# Substitutions in an antibody Fv against a Bifidobacterium methyltransferase family protein

The target is the prophage L54a N-6-adenine-methyltransferase family protein from Bifidobacterium, or possibly one domain of it: MGGGRTVFCNPPYGKAIAEWVRKCSAEASRKDTLVVMLLPARTDTRWFQQFILNRAEVRFLKGRLRFETNGIPGGPAPFPSMIVVMRTGER

The starting Fv has these heavy (HC) and light (LC) chains: VH: QVQLVQSGAEVKKPGSSVKVSCKASGYNFTQGLLSWVRQAPGQGLEYLGYILPAFGSANYNDKFKGRVTITADKSTSTAYMELSSLRSEDTAVYYCARDTDQIGQEDTYVWGQGTMVTVSS VL: DVVMTQSPLSLPVTLGQPASISCRSSQSLLNEMDQNALYWFQQRPGQSPRRLIYKASNRDSGVPDRFSGSGSGTDFTLKISRVEAEDVGVYYCMQDVQSPDTFGQGTKLEIK

Modelled complex:
């Protein structure tokens, strides 16, 4: 990651998701860095409240995503999804 | 094919240290986490901790905090577990294991072949 | 730490008969994503463990459909509908809702 770049992050949604969100938020504080994450739309989580709410741009996705393995869709995700855009946000 | 290959068996004296390696292949090493688990002879499984190779961030079972260090080298796709101040109770097979927990990829959980560490005087 | 208690610890079973293994946790395994963070592993003699079930009820790829997981909160069950000779080994439940990950004591399944 470096200045003048966009970073796409699709983290694992297991026990380490909060650490991924925290680290990506810190990366987005770097000069000229834009981080885009695909996350479960779980607004009641500590990681959403701490790092996303009122700090990042959020787009909630319509329907339930079906993630593909080798071009074959899996079952629908057990949660709705959001795209989160993090950038140097303090003005 | 996702594969985790561990370093060979070691015989160590009490009070020394051991460093076990785990080389990953067949997936993007920086996606997901890599865990370390041990099994004393005839006993159950005991969790040591994990690392996020993308960030070099490790989390440890407090039982081993201060004695265990987990690291990763992204350039070689290799994780390491070092256990210091060895005791005879540390005699076990040490495993690395990988889980992405990413939706659609949750069925890709892989264990290394294990590394026997024997601590004896 | 979350304590995981398996029952029974030894399970002799006749070939072709069902088997059931219980796992009870000292606290709810429901994570912030409303998933039961409970996993079942099989360890055949002399081998590394293999995951069978993730998130309480989902079979890993390549796991026969005679294996099923159920339960929620603190009480979970692994069932084998018809035990085959290759099912001999030790079965472990594990949680990852709270650090550190913890395992049950193991249930040794044997053919009698």
């Amino acid at each position: 990651m470096g200045g003048g770049r966009t970073v796409f992050c699709n983290p694992p949604y297991g026990k380490a998701i909060a650490e991924w969100v925290r680290k990506c938020s810190a990366e987005a504080s770097r000069k000229d860095t834009l981080v885009v994450m695909l996350l479960p739309a779980r607004t009641d989580t500590r990681w959403f409240q701490q790092f996303i709410l009122n700090r990042a741009e959020v787009r909630f996705l319509k329907g339930r995503l079906r993630f593909e393995t080798n071009g074959i869709p899996g079952g629908p995700a057990p949660f709705p999804s959001m795209i989160v855009v993090m950038r140097t946000g303090e003005r | 094919q996702v594969q985790l290959v561990q370093s060979g068996a070691e015989v160590k004296k009490p009070g020394s240290s051991v460093k076990v390696s785990c080389k990953a292949s067949g997936y993007n090493f920086t996606q997901g986490l890599l865990s370390w688990v041990r099994q004393a002879p005839g006993q159950g499984l005991e969790y040591l901790g994990y690392i996020l190779p993308a960030f070099g961030s490790a989390n440890y079972n407090d039982k081993f905090k201060g004695r265990v260090t987990i690291t990763a080298d992204k350039s070689t796709s290799t994780a390491y577990m070092e256990l210091s101040s060895l005791r005879s109770e540390d005699t076990a097979v040490y495993y690395c294991a990988r889980d992405t927990d990413q939706i659609g990829q949750e069925d890709t959980y892989v264990w290394g072949q294990g590394t026997m560490v024997t601590v004896s005087s | 730490d979350v304590v995981m208690t398996q029952s029974p610890l030894s399970l002799p079973v006749t070939l072709g008969q069902p088997a059931s293994i219980s796992c009870r946790s000292s606290q709810s395994l429901l994570n912030e994503m409303d998933q039961n963070a409970l996993y079942w592993f099989q360890q055949r003699p002399g081998q590394s463990p293999r995951r069978l079930i993730y998130k309480a009820s989902n079979r890993d790829s390549g796991v026969p459909d005679r294996f099923s997981g159920s339960g929620s909160g603190t009480d979970f069950t692994l069932k084998i509908s018809r035990v085959e000779a290759e099912d001999v080994g030790v079965y472990y439940c594990m949680q990852d809702v709270q650090s550190p990950d913890t395992f049950g004591q193991g249930t040794k399944l044997e053919i009698k």

All structures and binding effects here are computed, and none is measured. Numbering runs sequentially along each chain, and residues without HC or LC belong to the target.

At the site, Lys15 sits among HC Leu33, HC Tyr47, HC Tyr50, LC Asp96 and LC Asp101. CDR-H2 covers the helix bearing Glu19, Trp20 and Lys23, CDR-H3 lies along the loops around Tyr13 and Phe67, and CDR-L1 meets Arg42. Each mutant is compared with the parent sequence, meaning the best design so far.

## 1. HC L52Y/LC D34I

If HC L52Y/LC D34I is engineered into this binder, the target is predicted to find it a much looser partner. HC Leu52 rests against Ala16, Glu19 and Trp20, while LC Asp34 forms a salt bridge with Arg42. The mutant cannot be placed reliably, but tyrosine may crowd the helix, and isoleucine cannot pair with a charge.

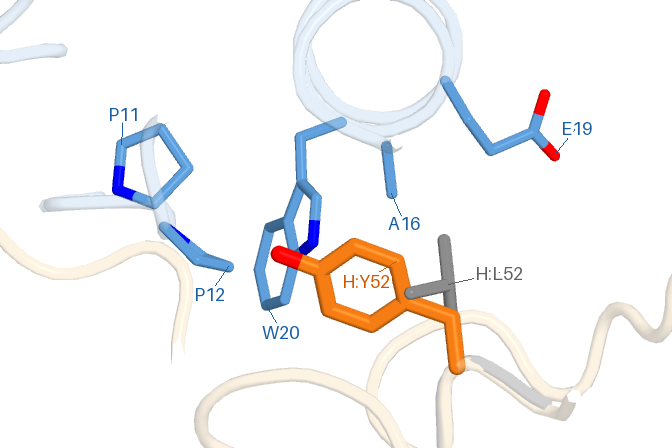
HC L52Y overlaid on the parent pose, with the old side chain gray, the new one orange, and target residues including Ala16, Glu19 and Trp20 blue. Throughout, dashed lines are the polar contacts of just the one model drawn; only those that persist from model to model count as bonds in the text.

## 2. LC E32H

Within the binder, LC E32H sharply decreases predicted affinity. The CDR-L1 glutamate touches Thr45 and hydrogen-bonds through its backbone to Arg42. Histidine's contacts are uncertain, though losing an acid near Arg42 and Arg46 is a plausible cost.

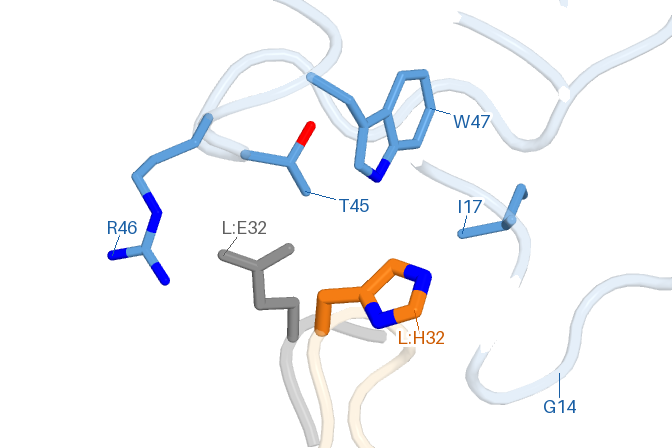
LC E32H with Thr45, Arg46 and Trp47.

## 3. HC G32A/HC D101S

With HC G32A/HC D101S in place, modelled binding falls steeply. HC Gly32 only grazes Pro12 and Trp20, whereas HC Asp101 lies against Gly14 and pairs backbones with Tyr13. Serine could make that same bond, so altered loop shape may be responsible, but there is no dependable structure to check.

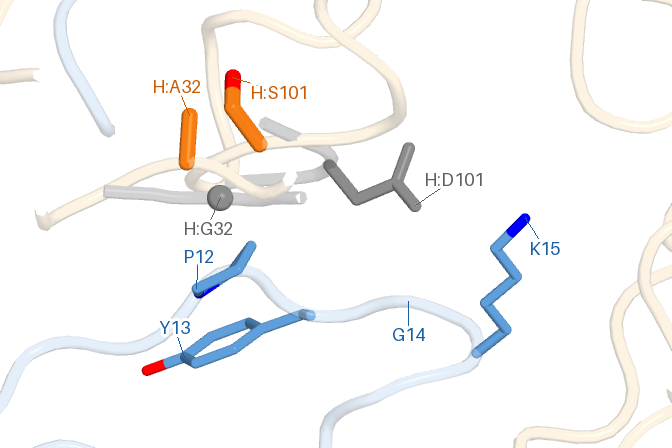
HC G32A/HC D101S with Pro12, Tyr13, Gly14 and Lys15.

## 4. LC E32D

LC E32D is a predicted loss for binding, though a smaller one than histidine. Aspartate keeps the charge but is one carbon shorter, and its placement is unresolved. Together, the two mutants suggest that both charge and reach matter beside Thr45.

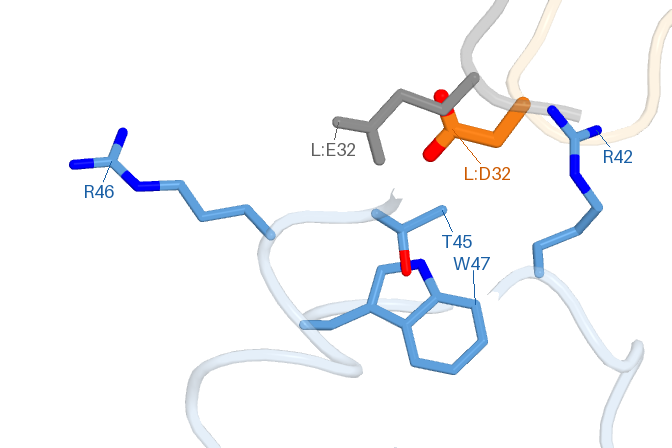
LC E32D with Arg42, Thr45 and Arg46.

## 5. HC L33Y/HC G104I

HC L33Y/HC G104I pushes computed binding far downward. In the parent sequence, HC Leu33 leans on Lys15 and the HC Gly104 backbone hydrogen-bonds to Thr69. No clear binding mode emerges for the mutant. Either larger side chain might crowd the interface, and isoleucine also restricts backbone shapes open to glycine.

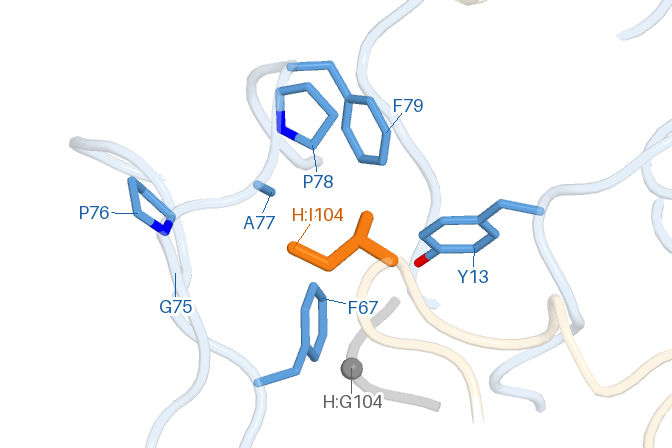
HC G104I overlaid on the parent pose, with Tyr13, Phe67, Ala77 and Phe79.

## 6. HC S35I/HC Q102L

With the parent sequence as the baseline, HC S35I/HC Q102L greatly lowers expected affinity. HC Ser35 just reaches Lys15, and HC Gln102 hydrogen-bonds to the Asn10 backbone. The new contacts are unknown, but leucine's side chain cannot make that bond, and isoleucine may disturb the lysine's surroundings.

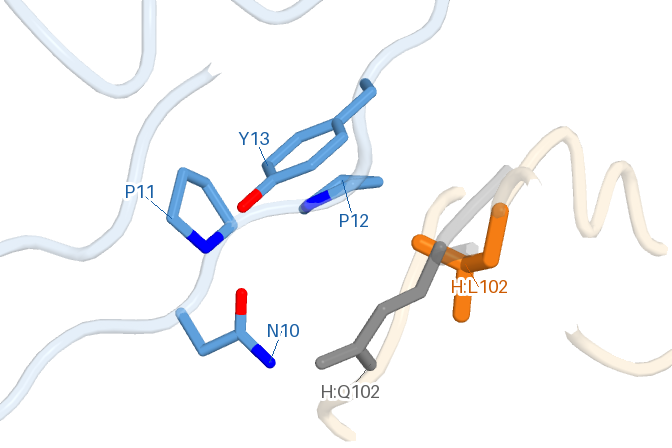
HC Q102L with Asn10, Pro11, Pro12 and Tyr13.

## 7. HC Y50G/LC D101G

An Fv carrying HC Y50G/LC D101G is predicted to be a far looser partner. Both original residues hold Lys15, HC Tyr50 by packing and LC Asp101 by a salt bridge. Glycines supply neither ring nor charge, which probably explains why the mutant finds no convincing fit.

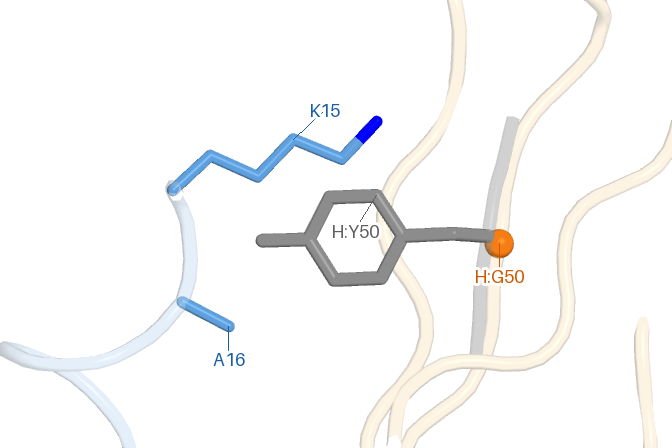
HC Y50G overlaid on the parent pose, with Lys15 and Ala16.

## 8. HC T100Y/LC Q35I

The HC T100Y/LC Q35I change decreases the binder's computed affinity. HC Thr100 only brushes Pro12, and LC Gln35 skims Tyr13, Pro78 and Phe79. With no trustworthy mutant structure, these marginal contacts do not explain the loss.

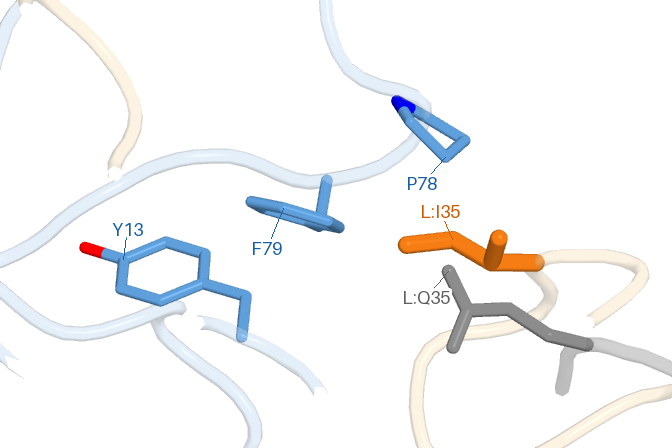
LC Q35I with Tyr13, Pro78 and Phe79.

## 9. HC F55K

With HC F55K in place, predicted binding falls sharply. The CDR-H2 phenylalanine lies against Trp20 and Lys23. Although the mutant's geometry is uncertain, it likely gives up aromatic packing while bringing a positive charge close to Lys23.

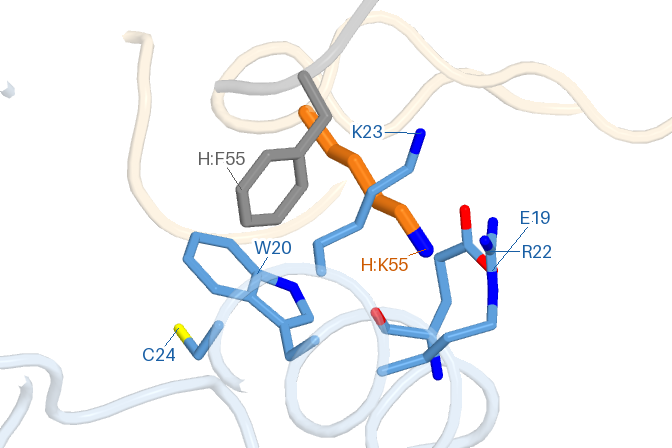
HC F55K overlaid on the parent pose, with Glu19, Trp20 and Lys23.

## 10. HC E106P/LC N36I

HC E106P/LC N36I is a predicted gain for binding, and both substitutions are carried forward. Neither position contacts the target steadily, before or after. Elsewhere, HC Asp101 gains packing against Tyr13 while HC Ile103 loses Phe79. The benefit may be indirect, perhaps through the shape of CDR-H3 or CDR-L1.

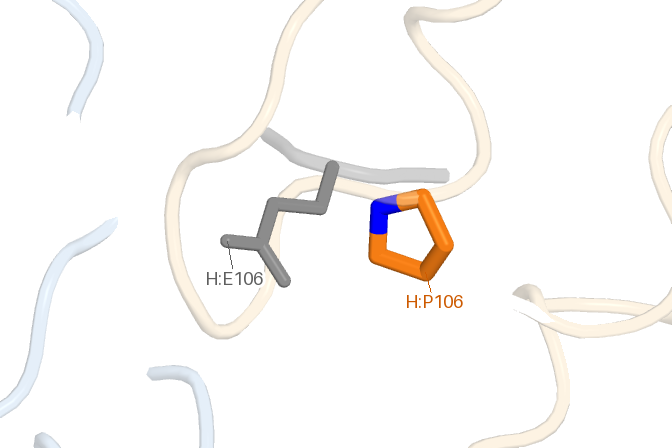
HC E106P, with no target residue near enough to draw.

## 11. HC L33M/HC I103L

HC L33M/HC I103L pushes modelled binding upward, and the pair joins the parent sequence. HC Met33 keeps the Lys15 contact. HC Ile103 has only glancing contact with Phe67 and Ala77 at this stage, whereas leucine nestles against Tyr13, Leu38, Phe67 and Ala77 and hydrogen-bonds through its backbone to Asn10.

HC Gln31 also gains a hydrogen bond to the Phe8 backbone, and LC Met33 and LC Gln35 reach Phe79, although LC Glu32 loses its backbone bond to Arg42. Leucine branches farther from the backbone and may suit this hydrophobic patch better, but neither substitution is tested alone.

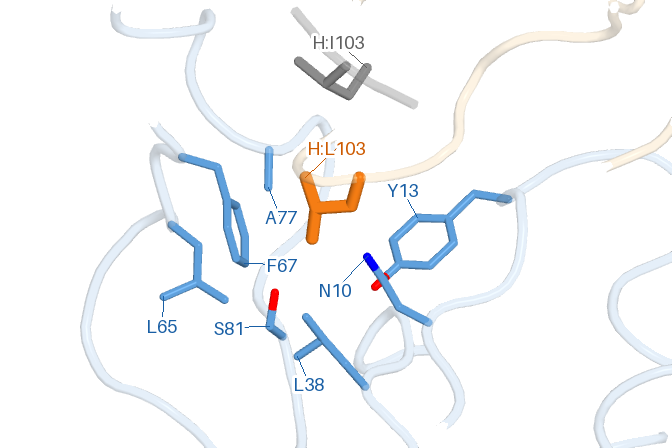
HC I103L with the earlier binder overlaid on the mutant pose, among Asn10, Tyr13, Leu38, Phe67 and Ala77.

## 12. HC A54F

Relative to the parent sequence, HC A54F raises predicted affinity and is kept. Alanine at this CDR-H2 position touches only Trp20, while phenylalanine spans Val7, Cys9 and Trp20. The ring appears to cover nonpolar surface that a methyl group cannot reach.

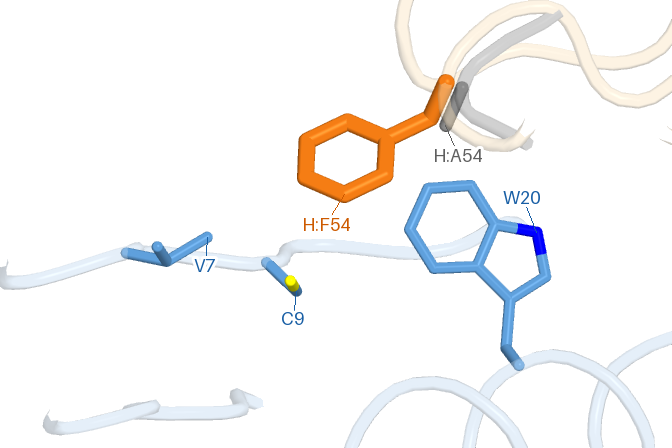
HC A54F with Val7, Cys9 and Trp20.

## 13. HC Y50H/LC M33Q

If HC Y50H/LC M33Q is introduced, the target is expected to find the Fv a looser partner. HC Tyr50 now packs against Lys15 and Ala16 and hydrogen-bonds to Glu19, but histidine scarcely reaches Lys15 or Glu19. LC Gln33 retains the backbone bond to Arg42 without methionine's packing against Arg42 and Phe79.

The bond from HC Tyr47 to Lys15 and a contact between HC Met33 and Ala16 also disappear, while HC Asp101 picks up Gly14. Thinner packing at either site could account for the loss.

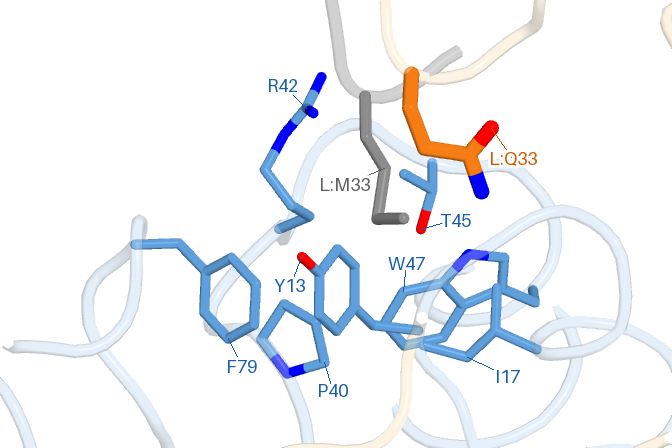
LC M33Q with Tyr13, Pro40, Arg42 and Phe79.

## 14. HC M33E/HC P106L

Within the binder, HC M33E/HC P106L decreases modelled affinity. HC Glu33 trades packing against Lys15 and Ala16 for a salt bridge to Lys15. HC Pro106 by now touches Thr69, and leucine adds Asn70. HC Gln102 gains a bond to the Asn10 backbone, but HC Asp101 loses its Tyr13 packing and HC Leu103 loses Ala77. Another acid may offer little to an already paired lysine, or removing proline may loosen CDR-H3.

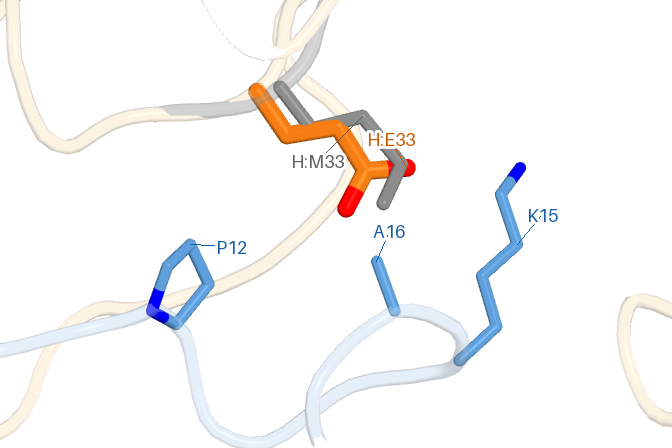
HC M33E with Pro12, Lys15 and Ala16.

## 15. HC F55E/HC G104L

With HC F55E/HC G104L in place, computed binding falls steeply. HC Glu55 forms a salt bridge with Lys23 but loses phenylalanine's contact with Trp20. HC Leu104 reaches Leu38, where glycine only skirts Phe67 and Thr69.

HC Asp107 gains Phe67, yet packing is lost between HC Gln31 and Trp20, HC Phe54 and Cys9, and LC Met33 and Phe79. As with HC F55K, uncovering Trp20 is a likely cost, although the added leucine may contribute.

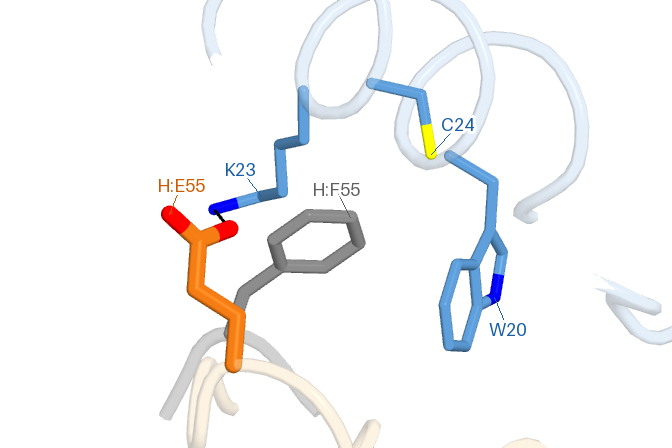
HC F55E with Trp20, Lys23 and Cys24.

## What this target wants from a binder

The best design is mutant 12, which carries HC L33M/A54F/I103L/E106P and LC N36I and is predicted to bind far better than the start.

Its sequence is: VH: QVQLVQSGAEVKKPGSSVKVSCKASGYNFTQGMLSWVRQAPGQGLEYLGYILPFFGSANYNDKFKGRVTITADKSTSTAYMELSSLRSEDTAVYYCARDTDQLGQPDTYVWGQGTMVTVSS VL: DVVMTQSPLSLPVTLGQPASISCRSSQSLLNEMDQIALYWFQQRPGQSPRRLIYKASNRDSGVPDRFSGSGSGTDFTLKISRVEAEDVGVYYCMQDVQSPDTFGQGTKLEIK

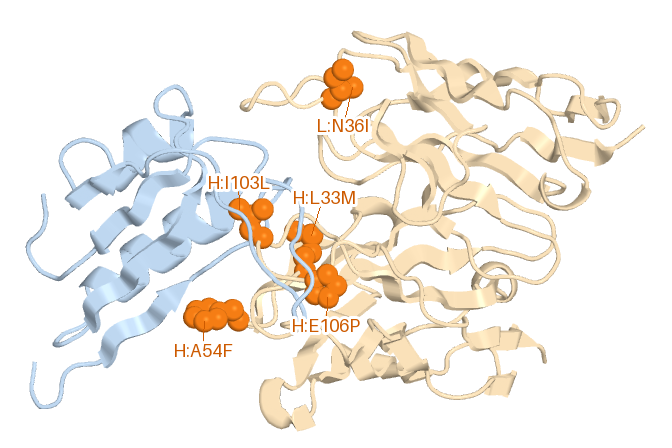
The final complex, with the target pale blue, the binder pale orange and the side chains that differ from the start as orange spheres.

The predictions favor phenylalanines at HC 54 and HC 55 around Trp20, and glutamate at LC 32, which forms a salt bridge with Arg46 in the final model. Single substitutions support each of these choices.

The remaining preferences rest on paired substitutions and are less certain. Lys15 appears best held by packing from HC Met33 and HC Tyr50, with LC Asp101 supplying the opposite charge. Arg42 is similarly served by LC Met33 and LC Asp34. In CDR-H3, the models favor leucine at HC 103 against Tyr13 and Phe67, supported by HC Asp101, HC Gly104 and HC Pro106.

The predictions disfavor charge at HC 55, histidine or a shorter acid at LC 32, and probably bulk at HC 104. Mutants that trade nonpolar packing for a new salt bridge also fare worse, so the modelled preference is to keep the existing charge pairs and extend the hydrophobic contacts beside them.